Designing a minibinder against a polyketide cyclase/dehydrase

The target is a protein of the polyketide cyclase/dehydrase family from Actinomycetota. Its binding site is built mostly from loops, with a few strand and helix residues, and mixes hydrophobic and charged side chains.

Target sequence: MPESFEITRLIHADPAAIFALLTSPNGHVVIDSSGMLQSAEGSSVSAVGDEFVVHMDRESLNDLPMGKYEVRVIITGFEQDRWIEWTIIGTVKPPLDHRYGYRLEPADDGTLVTTYYDWSRVTNEDVKGRFPIIPEAGLRATLGILARTVEQH

Starting binder, 83 residues: GRKTLMELLYRLTKEEIIEVINEVVEDPEKGRKYAELAIMWKEAKERGDEKAADTAMFYFIELAGEYYEEIYELTKKVLRRKR

The predicted pose of the binder on its target:
Amino acid sequence: MPESFEITRLIHADPAAIFALLTSPNGHVVIDSSGMLQSAEGSSVSAVGDEFVVHMDRESLNDLPMGKYEVRVIITGFEQDRWIEWTIIGTVKPPLDHRYGYRLEPADDGTLVTTYYDWSRVTNEDVKGRFPIIPEAGLRATLGILARTVEQH
Amino acid sequence: GRKTLMELLYRLTKEEIIEVINEVVEDPEKGRKYAELAIMWKEAKERGDEKAADTAMFYFIELAGEYYEEIYELTKKVLRRKR
Repeated sequence: MPESFEITRLIHADPAAIFALLTSPNGHVVIDSSGMLQSAEGSSVSAVGDEFVVHMDRESLNDLPMGKYEVRVIITGFEQDRWIEWTIIGTVKPPLDHRYGYRLEPADDGTLVTTYYDWSRVTNEDVKGRFPIIPEAGLRATLGILARTVEQH
Repeated sequence: GRKTLMELLYRLTKEEIIEVINEVVEDPEKGRKYAELAIMWKEAKERGDEKAADTAMFYFIELAGEYYEEIYELTKKVLRRKR
């Protein structure tokens, strides 16, 4: 069974413009397709190990009694204007170690952007069956919002 | 290997789950939230709604995971007393 998936799209913007949004904590809130990301704290990231906090609100999804909570994002991969990868750190130890990322390849008329979700490193037996946490359609929606955001600037 | 926390919690009644979680989790608001997630998980398991059960379980672990070992050990103690 596959334990990752990825979506690729040509976005009509320079790699630097796209990457600036992806390194901005608030940029992730802007392109979020779930409606759960409300705000973010922290400086733009520039290296593996950099962190930021995202304030979440699940109440509007009307499915779980989680309300407001926070997640920590830790950068696990970074190459300026080309690659960013991160994981979400919850409270369980060891961390679940599922990963999200973007790879950017310059093209003649923009940037070929690949976004991916990889849960192949998850070993926690309580929760492994729940993965993937997000559907492929969710990543596709977020990528679409990213494209419109940067192409309108 | 050893049984998972959720396998052990399934053996408790809903009332026992609430008691275990509230004994371990010191913040009353967090205790109520985590207990509610665990109850939603157990009710979903009982009715055979595996998607709802898996989702509640994931968020229970994501939010309450820092208490995983404490809940695990106390659950084991409660189960031993029932035998």

All structures and binding outcomes here are predictions, with no measured affinities behind them.

The binder's fourth helix lies across the site, from target Arg130 to the loop carrying Thr91. Its third helix covers target Leu64, Pro65 and Met66, and its N-terminus meets Asp126. Each mutant is compared with the baseline, the best design so far.

The first mutant changes binder Glu62 to Gln and Ala64 to Trp. Glu62 hydrogen bonds with target Thr91 through the backbone, while Ala64 only grazes that residue. The pair is predicted to diminish binding. No reliable bound arrangement emerges, and neither change can be blamed individually.

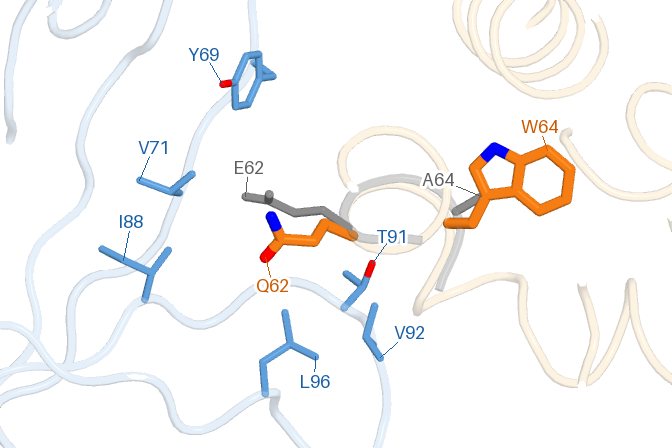
Glu62 to Gln and Ala64 to Trp near target Tyr69, Thr91 and Leu96, with old side chains gray, new ones orange and target residues blue. Each close-up shows one of several predicted models, with close polar atoms joined by dashes; some don't hold up in repeat predictions, and the text doesn't count them.

Next, binder Leu5 changes to Arg and Gly65 to Asn. Leu5 brushes target Asp126, and Gly65 makes a backbone hydrogen bond to Thr91. This mutant is expected to be a much weaker binder, and its placement is uncertain. A side chain at position 65 might crowd the target loop, but Arg5 could also be responsible.

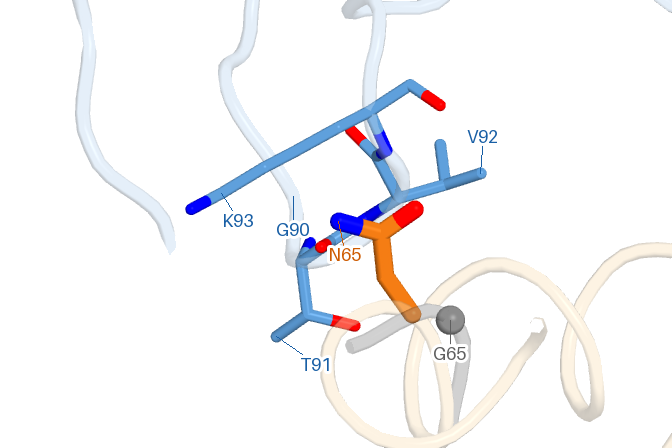
Gly65 to Asn, overlaid on the earlier design's pose beside target Gly90, Thr91, Val92 and Lys93.

Binder Met6, which rests against target Asp126 and bonds to it through the backbone, changes to Ser. The modelled interface improves. Ser6 keeps the backbone bond and adds a side-chain hydrogen bond to Asp126, although a few contacts elsewhere disappear. A small hydroxyl probably suits the carboxylate better than a hydrophobic chain does. Ser6 joins the baseline.

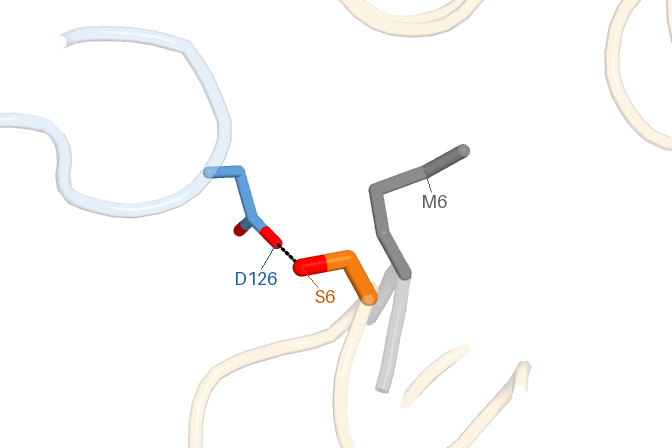
Met6 to Ser beside target Asp126.

Binder Leu5, whose backbone now bonds to target Asp126, changes to Val. The mutant is expected to be a weaker binder. The backbone bond survives and binder Thr4 even gains contact with Asp126, so the contacts do not explain the loss. Valine's lower helix propensity may play a part.

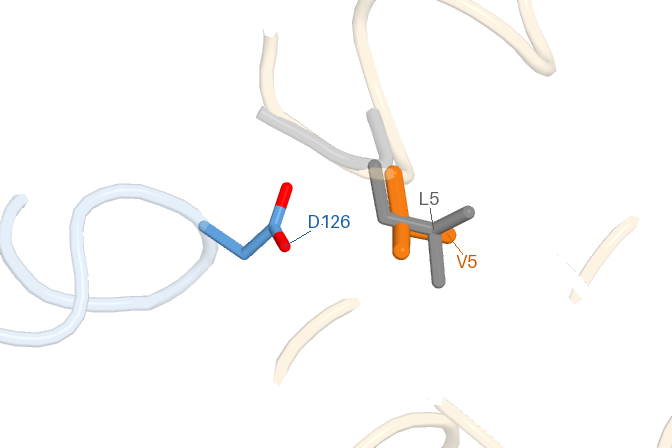
Leu5 to Val beside target Asp126.

Another mutant changes binder Glu62 to Pro, at a position whose backbone pairs with that of target Thr91. The modelled interface deteriorates sharply, leaving no dependable binding geometry. Proline lacks an amide hydrogen and disrupts helices, so it probably distorts the segment that holds Thr91.

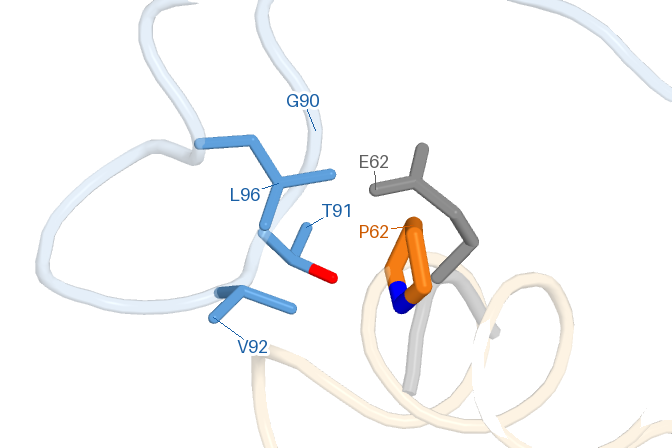
Glu62 to Pro near target Gly90, Thr91, Val92 and Leu96.

Binder Asp54 changes to Asn together with Phe58 to Tyr. Asp54 lies against target Arg130, while Phe58 sits among Leu96, Val127, Arg130, Phe131 and Ile133. The pair is predicted to boost binding. Tyr58 stays against Leu96, Phe131 and Ile133 and hydrogen bonds to His98. Arg130 now bonds to binder Asn54 and Ser6 instead of Thr55, and touches Met57. Adding a polar partner while keeping an aromatic ring in the hydrophobic patch plausibly helps, but the credit cannot be divided. Both changes are carried forward.

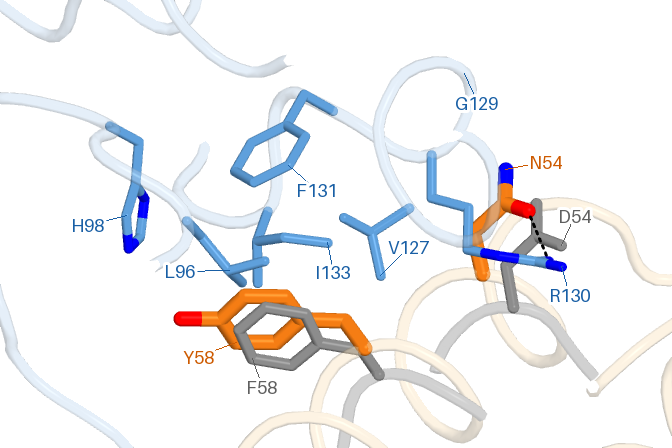
Phe58 to Tyr and Asp54 to Asn among target Leu96, His98, Arg130, Phe131 and Ile133.

Binder Glu62, now touching target Leu96 as well as bonding with Thr91, changes to Leu. This mutant is expected to be a weaker binder. Leu62 retains a bond to Thr91 but loses the backbone-to-backbone pairing and the Leu96 contact. Farther away, Arg130 lets go of its bonds to binder Ser6 and Asn54 and returns to Thr55, suggesting that the helix sits differently.

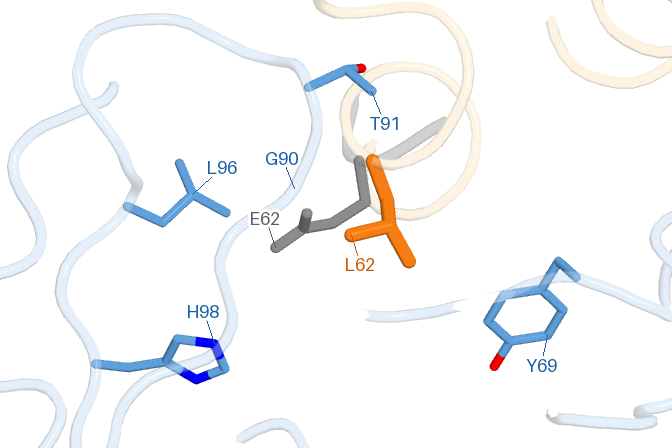
Glu62 to Leu near target Tyr69, Thr91, Leu96 and His98.

Binder Thr55, which only skims target Arg58, Leu64 and Ile133, changes to Ile. Predicted binding is essentially unchanged. Ile55 likewise just grazes Arg58 and Leu64, so its extra hydrophobic surface seems to find little to bury. The baseline keeps Thr55.

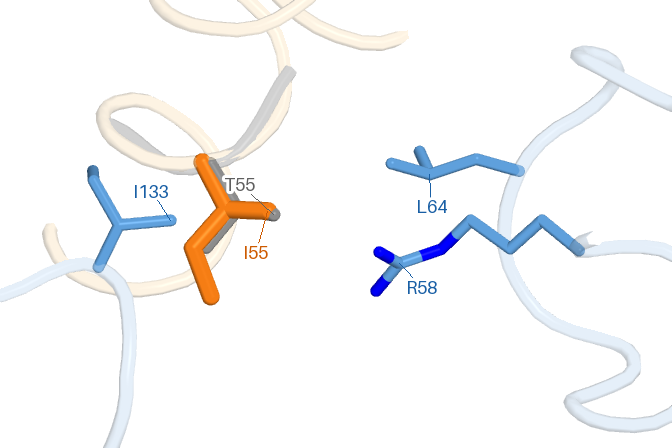
Thr55 to Ile near target Arg58, Leu64 and Ile133.

In the loop after the fourth helix, binder Glu66 changes to His. The glutamate's backbone is hydrogen bonded to target Thr91. The modelled interface deteriorates. His66 touches Thr91 without those bonds, and Arg130 again loses its bonds to binder Ser6 and Asn54. Simple contact appears to be a poor substitute for backbone pairing.

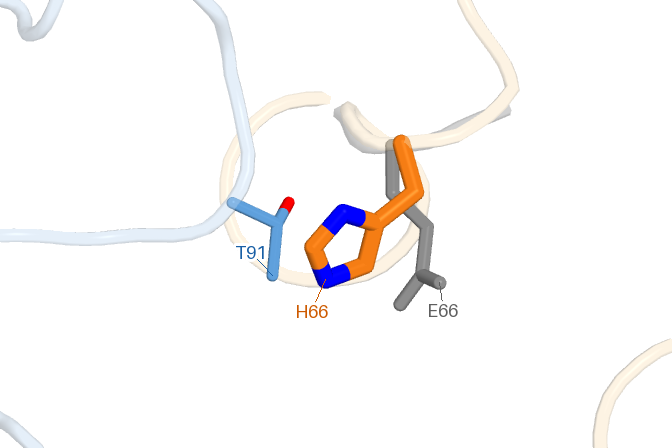
Glu66 to His beside target Thr91.

Binder Tyr68, a hydrogen-bond partner of target Asp126, changes to Glu. The change is predicted to diminish binding. The bond is lost and a negative charge now sits near the aspartate, making repulsion a likely cause.

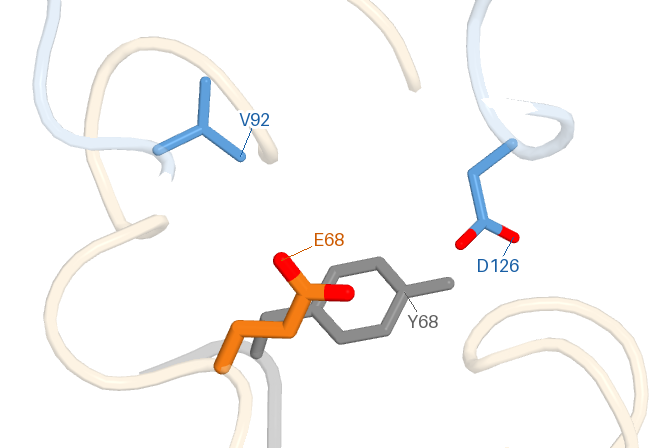
Tyr68 to Glu near target Val92 and Asp126.

Binder Ala64, in slight contact with target Thr91, changes to Phe. The modelled interface is about as good as before. Phe64 bonds to Thr91 through its backbone, which needs no ring, and the baseline keeps alanine. Bulk is apparently tolerated here, so size alone may not explain the earlier result with Trp64.

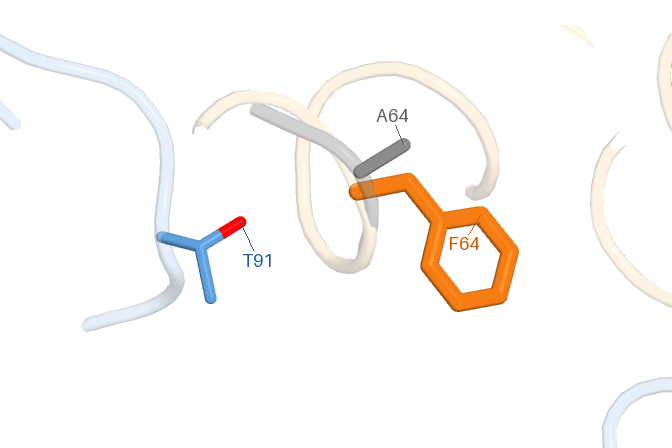
Ala64 to Phe beside target Thr91.

Binder Met57, which leans on target Arg130, changes to Phe. The mutant is expected to be a stronger binder. Phe57 covers both Arg130 and Asp126, and binder Ile61 gains a backbone bond to Thr91, although Glu62 leaves Leu96. The broad ring probably fits this surface better, and aromatic faces often pair well with arginine. Phe57 enters the baseline.

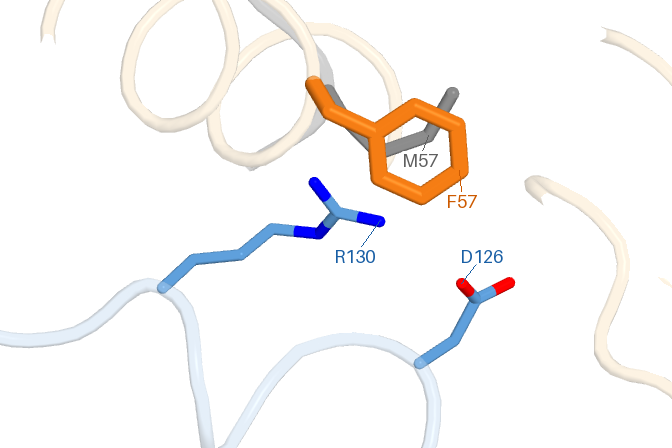
Met57 to Phe against target Asp126 and Arg130.

The next mutant changes binder Ala53 to Thr and Glu66 to Asn. Ala53 hardly reaches target Arg130, and Glu66 pairs with the Thr91 backbone. Predicted binding stays about level, and neither change is kept. Thr53 remains peripheral, while Asn66, unlike histidine, preserves the backbone pairing. That pairing may matter more than the charge at position 66.

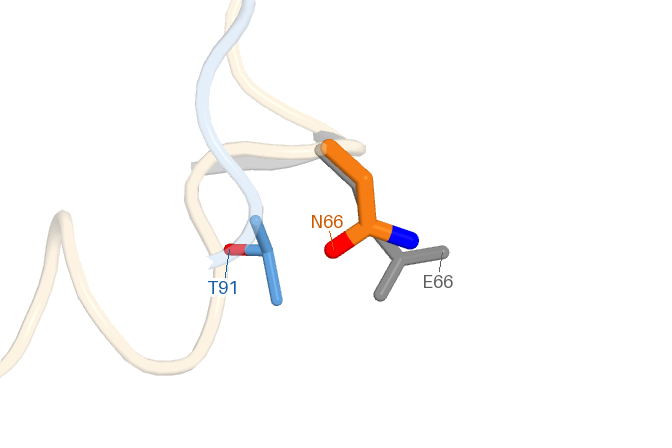
Glu66 to Asn beside target Thr91.

Binder Glu36 changes to Asp along with Ala64 to Arg. Glu36 rests on target Pro65, and Ala64 lies at the edge of Thr91. Together they are predicted to diminish binding greatly. Yet Asp36 still touches Pro65, and Arg64 makes a backbone bond to Thr91. The contacts offer no explanation, and either change could be at fault.

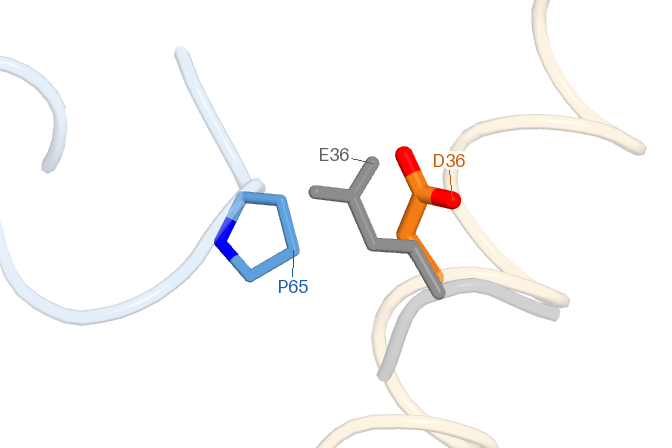
Glu36 to Asp beside target Pro65.

Binder Tyr59 changes to Ile. The tyrosine hydrogen bonds to target Arg58 and nestles against it, Leu64, Met66 and Ile133. The modelled interface deteriorates. Ile59 reaches only Arg58 and Met66 and cannot make the side-chain bond, while binder Glu36 and Leu37 come away from Pro65. Tyrosine's reach and hydroxyl probably help secure this target loop.

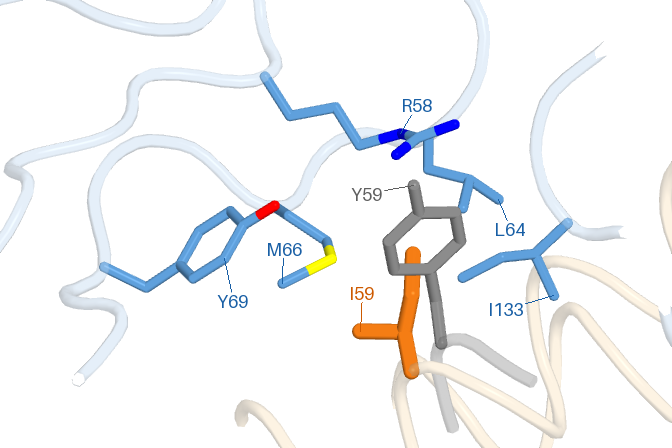
Tyr59 to Ile among target Arg58, Leu64, Met66, Tyr69 and Ile133.

Binder Ser6, which bonds to both target Asp126 and Arg130, changes to Asn. This mutant is expected to be a weaker binder. Asn6 keeps the backbone bond to Asp126 and the bond to Arg130, but loses the side-chain bond to the aspartate. As with methionine, the missing hydroxyl is a likely reason.

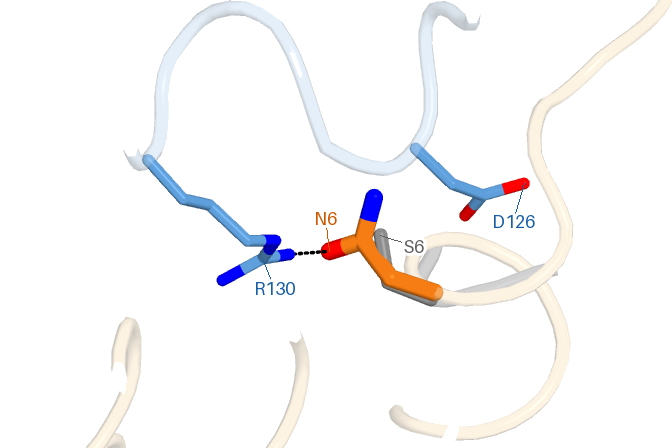
Ser6 to Asn between target Asp126 and Arg130.

The best design overall combines Met6 to Ser, Asp54 to Asn, Phe58 to Tyr and Met57 to Phe. It is expected to be a much stronger binder than the starting design, and its interface is modelled with confidence.

Final sequence: GRKTLSELLYRLTKEEIIEVINEVVEDPEKGRKYAELAIMWKEAKERGDEKAANTAFYYFIELAGEYYEEIYELTKKVLRRKR

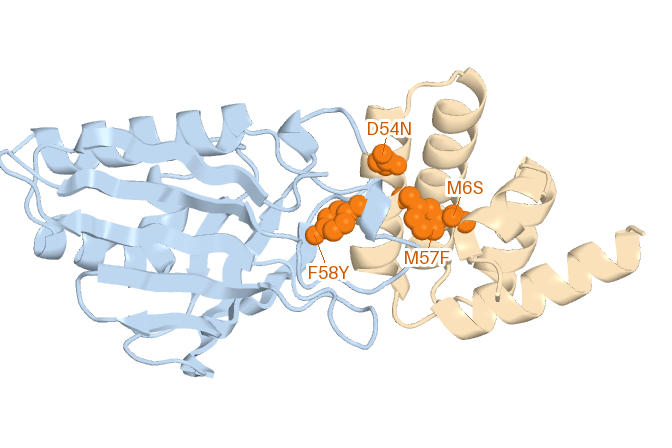
The final complex, with the target pale blue, the binder pale orange and side chains that differ from the start as orange spheres.

For this target, the predictions favor a binder that surrounds Asp126 and Arg130 with neutral partners: a small hydroxyl at binder position 6, an aromatic ring at 57 and tyrosine at 68. They favor Tyr58 in the hydrophobic patch beside target His98, with Asn54 against Arg130, though these were tested only together. Binder Tyr59 supplies both a ring and a hydroxyl toward target Arg58, while Leu37 and Met40 cover Leu64 and Pro65. Binder residues 61 to 66 hold target Thr91 mainly through their backbone, with Glu62 and Gly65 retained and Glu or Asn at 66.

The predictions disfavor negative charge at binder position 68, proline or leucine at 62, histidine at 66, valine at 5, asparagine at 6 and isoleucine at 59. The pairs Gln62 with Trp64, Arg5 with Asn65, and Asp36 with Arg64 are also best avoided. Extra hydrophobic bulk at 55 or 64 brings no predicted gain.